User: An arginine stands at the edge of an otherwise acidic loop in my target, a serine/threonine protein kinase from Amycolatopsis, or possibly one domain of it. What makes a nanobody suit this site?

Target: MENRTVYRAEDGEHVGYVVPAPDTRWQALTVFGYPLGGPAAFDDSVALLEAEGLAVLAERWSVKHGEDWVTCRLVETSPEAVVVQINDFGAEDFGKNLRLERPGPDVLKRV

Starting nanobody: EVQLVESGGGLVQPGGSLRLSCAASGFRFSLSGFSWVRQAPGKGLEWIGRIDLYGDTKYNPSLKSLVTISRDNSKNTLYLQMNSLRAEDTATYYCAKARPFVIDGDNFENLRYWGQGTTVTVSS

Co-folded model of the target and the binder:
């Protein structure tokens, strides 16, 4: 089943994707393919992306780095990857950038 | 409606300084990135630099020592400070809205909305 690219009507900005999910539902994904919310009706998943799809990218995130989760921020996105910068003052690699190819919640999560 | 309006252009002497402003409206300024681009008479577009939503900047290496980009989210305004201006800096200067997390600042395909420009003339 093909995904559907979502552009915000207000300004035409690309805010993410919706992809088919079971029971005629749709899963919202960020611009780098990360799940946002749960499966819902098509219009509800589109509305979630229009409301939150860019704002969530600017929130606090954590990335799995070795055996630990460390705080990071997103610095670049593309459909294939996201670049995060470790901004956890306690982390050994503070300030370093990591490139993550289509990370799931087991690697990257919102704080 | 997305709007970007540059101002602050004019005539300046060689060696002088000038600060350009870009007033923005119709979108969430604080969640956007921006570029400055210039076009000298009879020449193509030249990317000057960009600033992301965190305030981090990246510059065209050939202009890096001459320019500083900043933003004031409380005023929805983007700035370009130019120093030690030369005749070759005579150009129309544009601000352009980028996606908040751009990969390359010199990829003009990512600059969907542009202002109309402000003209800077560097002359004795």
């Amino acid at each position: 089943m093909e995904n559907r690219t979502v552009y915000r009507a207000e300004d035409g900005e690309h805010v993410g994707y919706v992809v088919p999910a079971p029971d005629t539902r749709w899963q919202a994904l960020t611009v780098f393919g990360y799940p946002l919310g749960g499966p819902a009706a098509f219009d509800d998943s589109v509305a979630l992306l229009e409301a939150e799809g860019l704002a969530v990218l600017a929130e606090r995130w954590s990335v799995k780095h070795g055996e630990d989760w460390v705080t990071c921020r997103l610095v670049e996105t593309s459909p294939e990857a996201v670049v995060v910068q470790i901004n956890d003052f306690g982390a050994e690699d503070f300030g370093k950038n990591l490139r993550l190819e289509r990370p799931g919640p087991d690697v990257l999560k919102r704080v | 409606e997305v709007q970007l309006v540059e101002s602050g252009g004019g005539l300046v002497q060689p060696g002088g300084s000038l600060r350009l402003s870009c007033a923005a409206s119709g979108f969430r300024f604080s969640l956007s990135g921006f570029s400055w681009v210039r076009q000298a008479p009879g020449k193509g577009l030249e990317w000057i630099g960009r600033i992301d939503l965190y305030g981090d900047t990246k510059y065209n290496p050939s202009l890096k020592s001459l320019v500083t980009i900043s933003r004031d989210n409380s005023k929805n305004t983007l700035y370009l400070q130019m120093n030690s201006l030369r005749a070759e800096d005579t150009a129309t200067y544009y601000c352009a809205k980028a996606r908040p997390f751009v990969i390359d600042g010199d990829n003009f395909e990512n600059l969907r909305y542009w202002g109309q420009g402000t003209t800077v003339t560097v002359s004795s």

Model: That residue is the target's Arg8, and the loop continues through Glu10, Asp11, Gly12 and Glu13. The site also includes a helical patch of Leu54, Ala55, Leu57 and Ala58, and a strand from Arg73 to Thr77. Numbering is sequential along each chain, with no antibody scheme. All structures and outcomes here are computed, not measured. The starting nanobody, our first working design, has no reliably predicted position on the target.

User: What does Y54M do in the binder's CDR2?

Model: It is predicted to be deleterious, so Tyr54 stays. Methionine replaces an aromatic ring and its hydroxyl with a flexible chain, but neither version is placed reliably enough for contacts to explain the result.

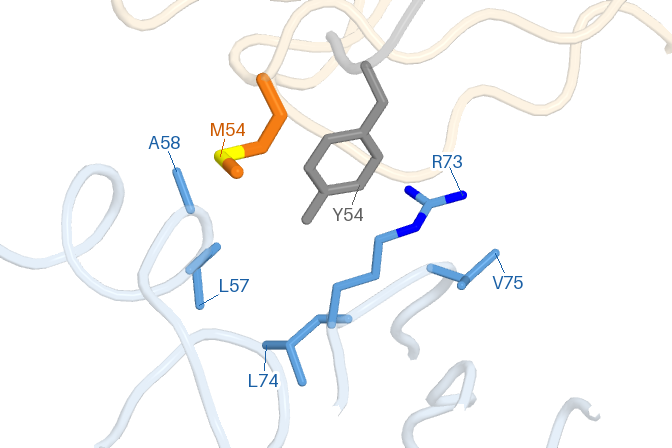
Y54M, with the old side chain in gray, the new one in orange, and target residues including Leu57, Arg73 and Leu74 in blue. In every panel, a dashed line is a polar contact in that particular model; the text follows the consensus of the predictions, so the two can differ.

User: And D56Y, in the same loop?

Model: This variant is expected to be a weaker binder, and Asp56 is kept. A small acid becomes a bulky, neutral aromatic. With both poses uncertain, either charge or size could be responsible.

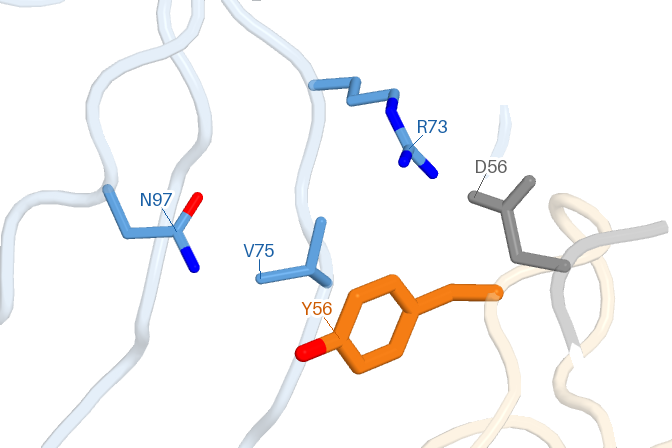
D56Y, shown with target Arg73, Val75 and Asn97.

User: How does F101Q fare in CDR3?

Model: It is predicted to be harmful, so Phe101 remains. Trading a hydrophobic ring for a polar amide may remove useful nonpolar surface, though there is no dependable pose to check that against.

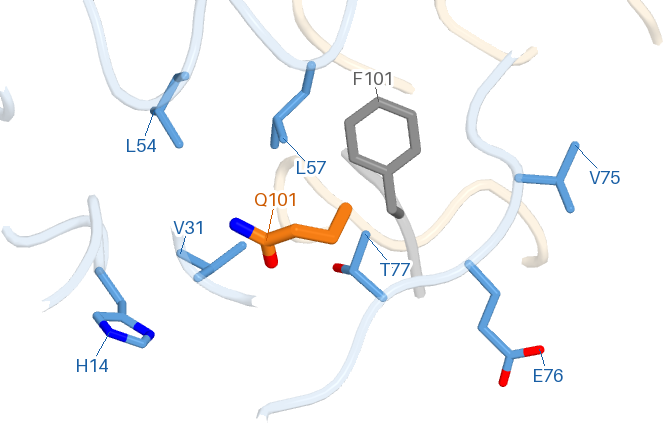
F101Q, with target residues including Leu54, Leu57, Glu76 and Thr77.

User: What about R28Q in CDR1?

Model: The modelled interface improves, and this becomes the working design. The nanobody now takes a defined position, with its Gln28 hydrogen bonding to target Arg8. Arginine probably brought an unfavorable positive charge toward Arg8, whereas a neutral amide can accept a hydrogen bond from it.

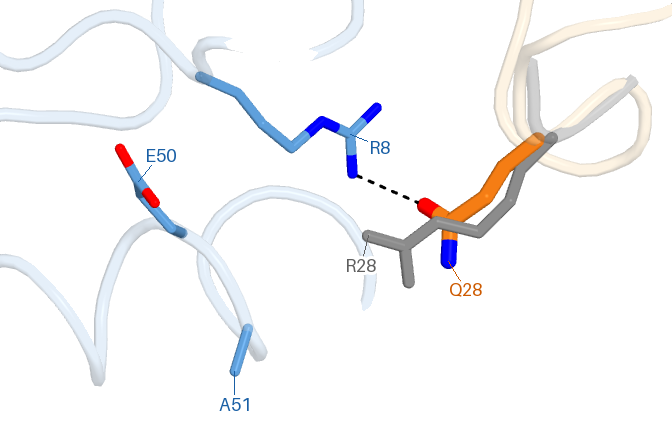
R28Q, shown with target Arg8, Glu50 and Ala51.

User: What happens with E109D in CDR3?

Model: The mutation is predicted to be neutral, and the working design keeps Glu109. Neither acid makes a lasting contact with the target. Elsewhere, binder Phe101 gains contact with target Ala58, without a clear overall benefit.

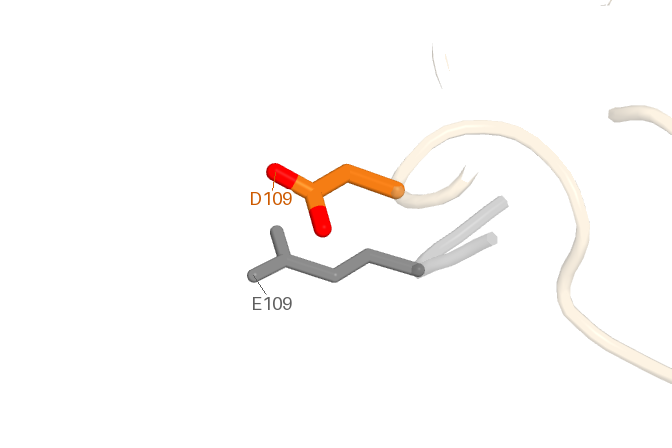
E109D, with no target residue near enough to be drawn.

User: Back in CDR2, what does Y54V do?

Model: The modelled interface deteriorates, so the tyrosine stays. In the working design, binder Tyr54 lies against target Arg73 and Leu74 and hydrogen bonds to the Leu74 backbone. With valine, the placement becomes uncertain. Its short side chain cannot hydrogen bond and probably covers less of the strand.

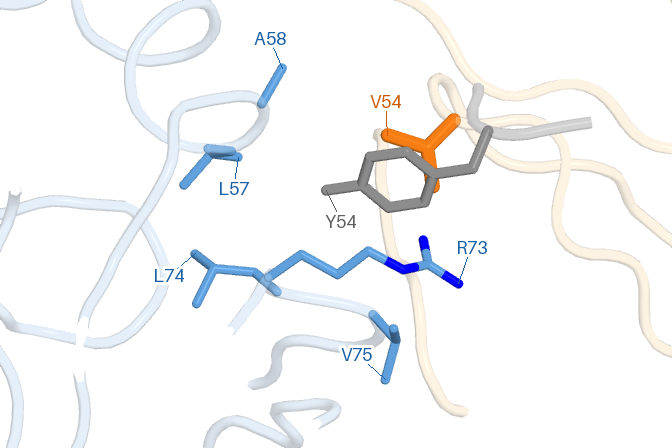
Y54V, with target residues including Arg73, Leu74 and Val75.

User: And P100I in CDR3?

Model: A weaker binder is expected, and Pro100 is retained. The proline rests against target Leu54, while the isoleucine variant has no trustworthy pose. Isoleucine is hydrophobic too, which suggests that proline's compact shape or its restraint on the backbone is what matters.

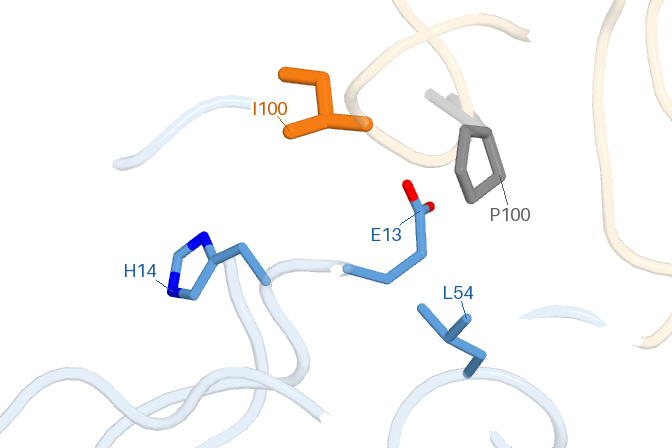
P100I laid onto the earlier design's pose, with target Glu13, His14 and Leu54.

User: What about its neighbor, with R99Y?

Model: That is predicted to be deleterious, so Arg99 stays. The arginine only grazes target Glu13 and His14, yet the pose becomes unreliable with tyrosine. A positive charge may help near this acidic loop even without close packing.

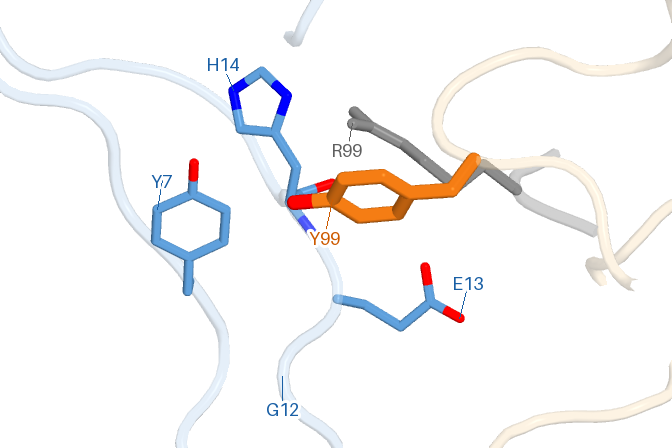
R99Y, shown with target Tyr7, Gly12, Glu13 and His14.

User: How does I103S turn out, further along CDR3?

Model: It is predicted to be beneficial and joins R28Q in the working design. Isoleucine sat against target Glu76, which serine only brushes, and binder Phe101 gains contact with target Ala58. A small polar group plausibly suits the neighboring acid better than a branched hydrocarbon does. The Ala58 contact is unlikely to be the whole explanation, since it also appeared with E109D.

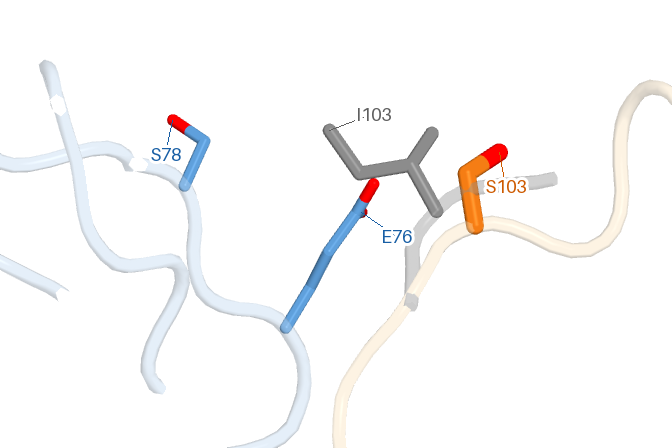
I103S, shown with target Glu76 and Ser78.

User: What does F101L do in that design?

Model: The modelled interface deteriorates, and Phe101 is kept. The phenylalanine spans target Leu57 and Ala58 on the helix and Leu74 through Thr77 on the strand, and its backbone hydrogen bonds to that of Thr77. The leucine variant cannot be placed with confidence. Since glutamine also fell short, this spot seems to need a broad, flat ring as well as hydrophobicity.

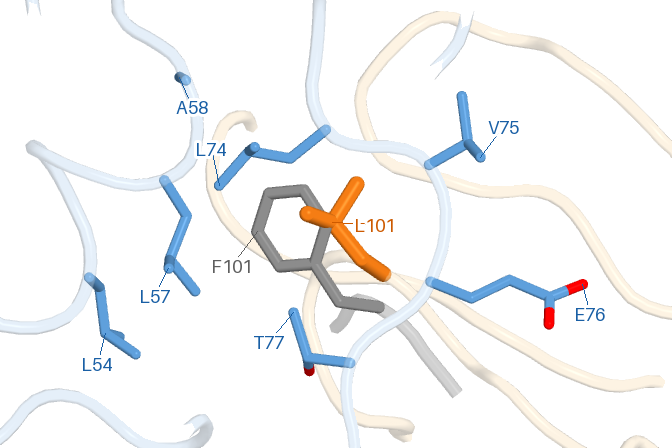
F101L, with target residues including Leu57, Ala58, Leu74 and Thr77.

User: And Y113H, at the end of CDR3?

Model: This step is predicted to be harmful, so Tyr113 remains. Both side chains hydrogen bond to the backbone of target Asp11, and the differences lie elsewhere. Binder Leu53 gains contact with target Ala58, while binder Phe101 loses both its Ala58 contact and its backbone bond to target Thr77. The smaller ring may shift how the nanobody sits.

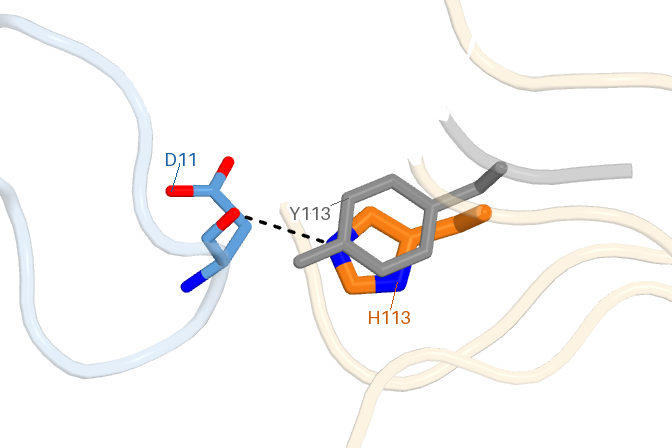
Y113H, shown with target Asp11.

User: What comes of S32F in CDR1?

Model: The variant is expected to be a stronger binder and becomes the working design. Serine had no consistent partner, whereas phenylalanine reaches target Glu13 and Leu54. The ring probably fills space between loop and helix, covering some of the leucine's nonpolar surface.

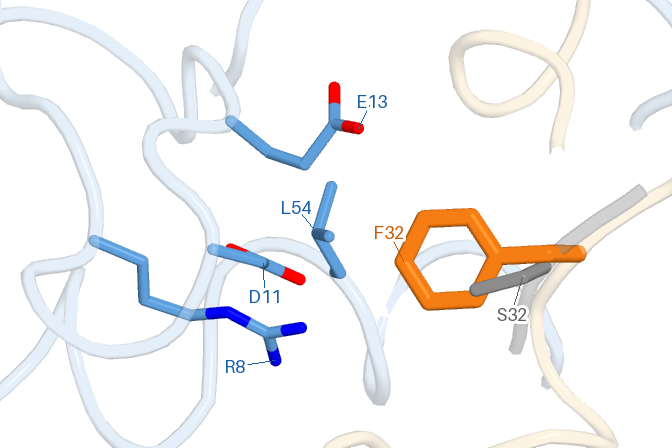
S32F, shown with target Arg8, Asp11, Glu13 and Leu54.

User: How about D106E in CDR3?

Model: It is predicted to be helpful and is carried forward. The side chain keeps its charge and grows by one methylene group. Neither version steadily engages the target, so the contacts do not explain the gain.

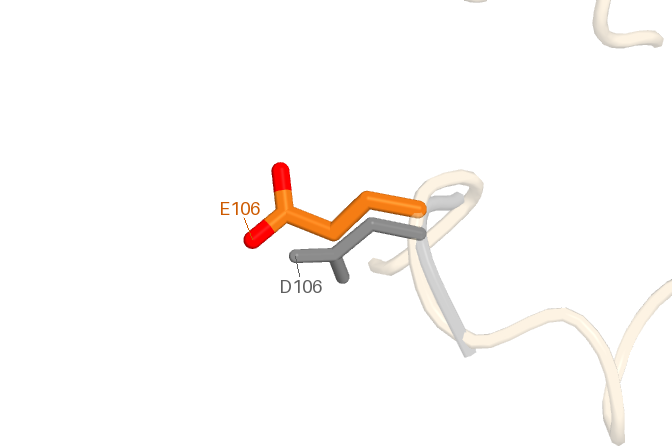
D106E, with no target residue close enough to appear.

User: What does Q28R do in the current CDR1?

Model: Restoring arginine is predicted to be deleterious, and Gln28 stays. The hydrogen bond to target Arg8 gives way to two positive charges close together. This agrees with the earlier step at this position and supports repulsion as the likely cause.

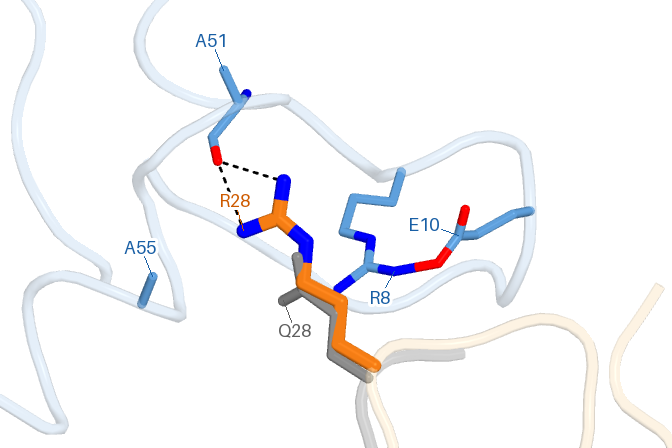
Q28R, shown with target Arg8, Glu10, Ala51 and Ala55.

User: And L31W, in the same loop?

Model: This is expected to be a far weaker binder, so Leu31 is retained. Leucine nestles against target Leu54 and Ala55, but with tryptophan no credible pose emerges. The large indole probably cannot fit so close to the helix.

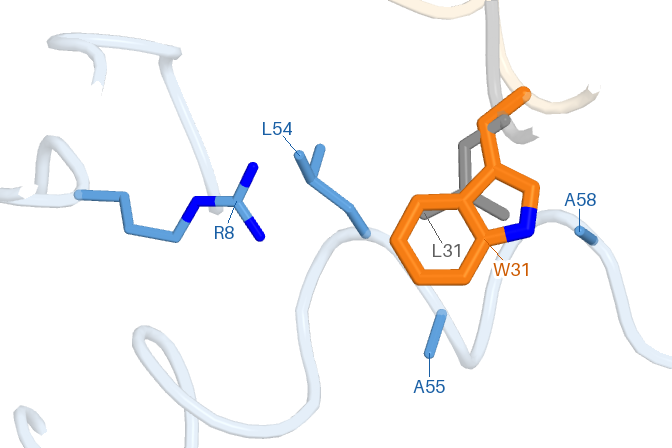
L31W, shown with target Arg8, Leu54, Ala55 and Ala58.

User: What happens with Y54P in CDR2?

Model: The modelled interface deteriorates sharply, and Tyr54 stays. Proline only skims target Arg73, giving up the packing and hydrogen bond with target Leu74. The losses spread: binder Leu31, Pro100 and Phe101 lose their packing against target Leu54, Glu13 and Thr77, respectively. Like methionine and valine, proline lacks the ring and hydroxyl that seem to suit this strand, and it may also distort CDR2.

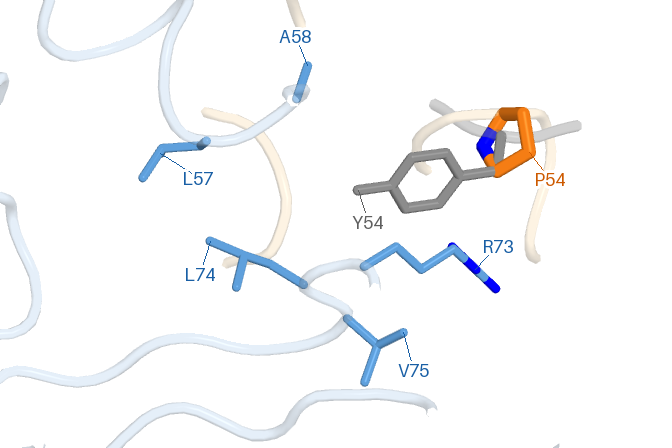
Y54P, with target residues including Ala58, Arg73 and Leu74.

User: What about A98E, near the start of CDR3?

Model: The mutation is predicted to be beneficial and enters the working design. Alanine made marginal contact with target Glu13, and glutamate has no steady target partner. Meanwhile, binder Tyr113 gains packing against target Asp11. An indirect adjustment of CDR3 is possible, but the glutamate's own contacts offer no explanation.

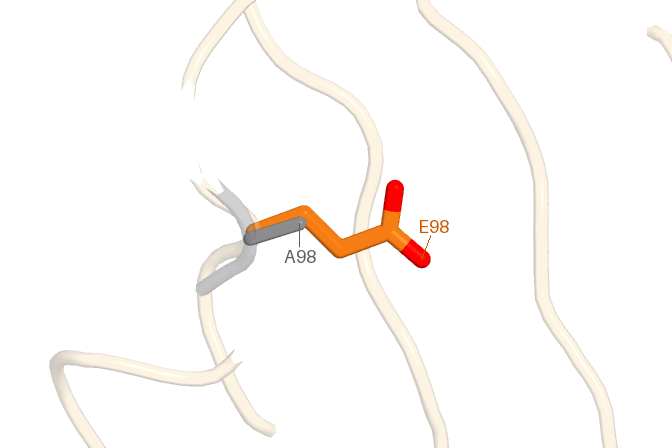
A98E, with no target residue within drawing range.

User: Which design ranks best overall?

Model: The one carrying R28Q, S32F, A98E, I103S and D106E. It is expected to be a far stronger binder than the start, and its interface is predicted with confidence.

Its sequence: EVQLVESGGGLVQPGGSLRLSCAASGFQFSLFGFSWVRQAPGKGLEWIGRIDLYGDTKYNPSLKSLVTISRDNSKNTLYLQMNSLRAEDTATYYCAKERPFVSDGENFENLRYWGQGTTVTVSS

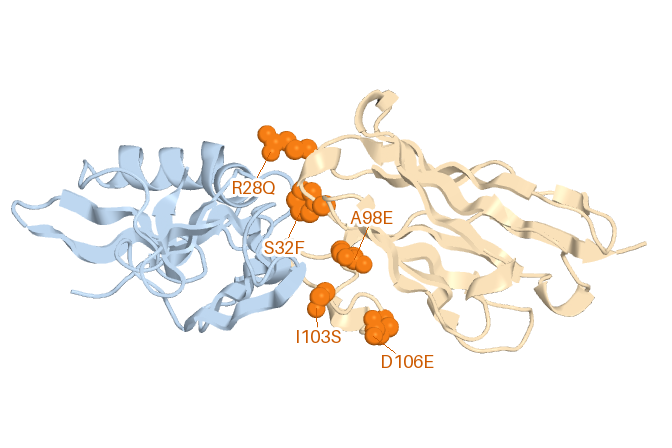
The whole final complex, with the target in pale blue, the binder in pale orange, and side chains that differ from the start as orange spheres.

User: So what does this target want from a binder?

Model: Over the target's helix, the predictions favor closely fitted hydrophobic side chains. Binder Leu31, Phe32 and Pro100 gather around target Leu54, while the ring of binder Phe101 bridges helix and strand. Along the strand, they favor binder Tyr54 bonding to the backbone of target Leu74, and binder Asp56 forming a salt bridge with target Arg73. The small, polar binder Ser103 touches and hydrogen bonds to target Glu76 in the final model.

At the acidic loop, they favor positive charge. Binder Lys97, Arg99 and Arg112 form salt bridges with target Glu13, and Lys97 also pairs with target Asp11, which binder Val2 and Tyr113 lie against. Of these binder residues, only Arg99 and Tyr113 were varied. Near target Arg8, a neutral amide is preferred at binder position 28, although its hydrogen bond is not among the final model's contacts. Glutamates at binder positions 98 and 106 are favored for reasons that remain unclear.

On the binder, the predictions argue against arginine at 28, tryptophan's bulk at 31 and isoleucine at 103. They also argue against giving up the charges at 56 and 99, the proline at 100, the phenylalanine at 101 or the tyrosines at 54 and 113.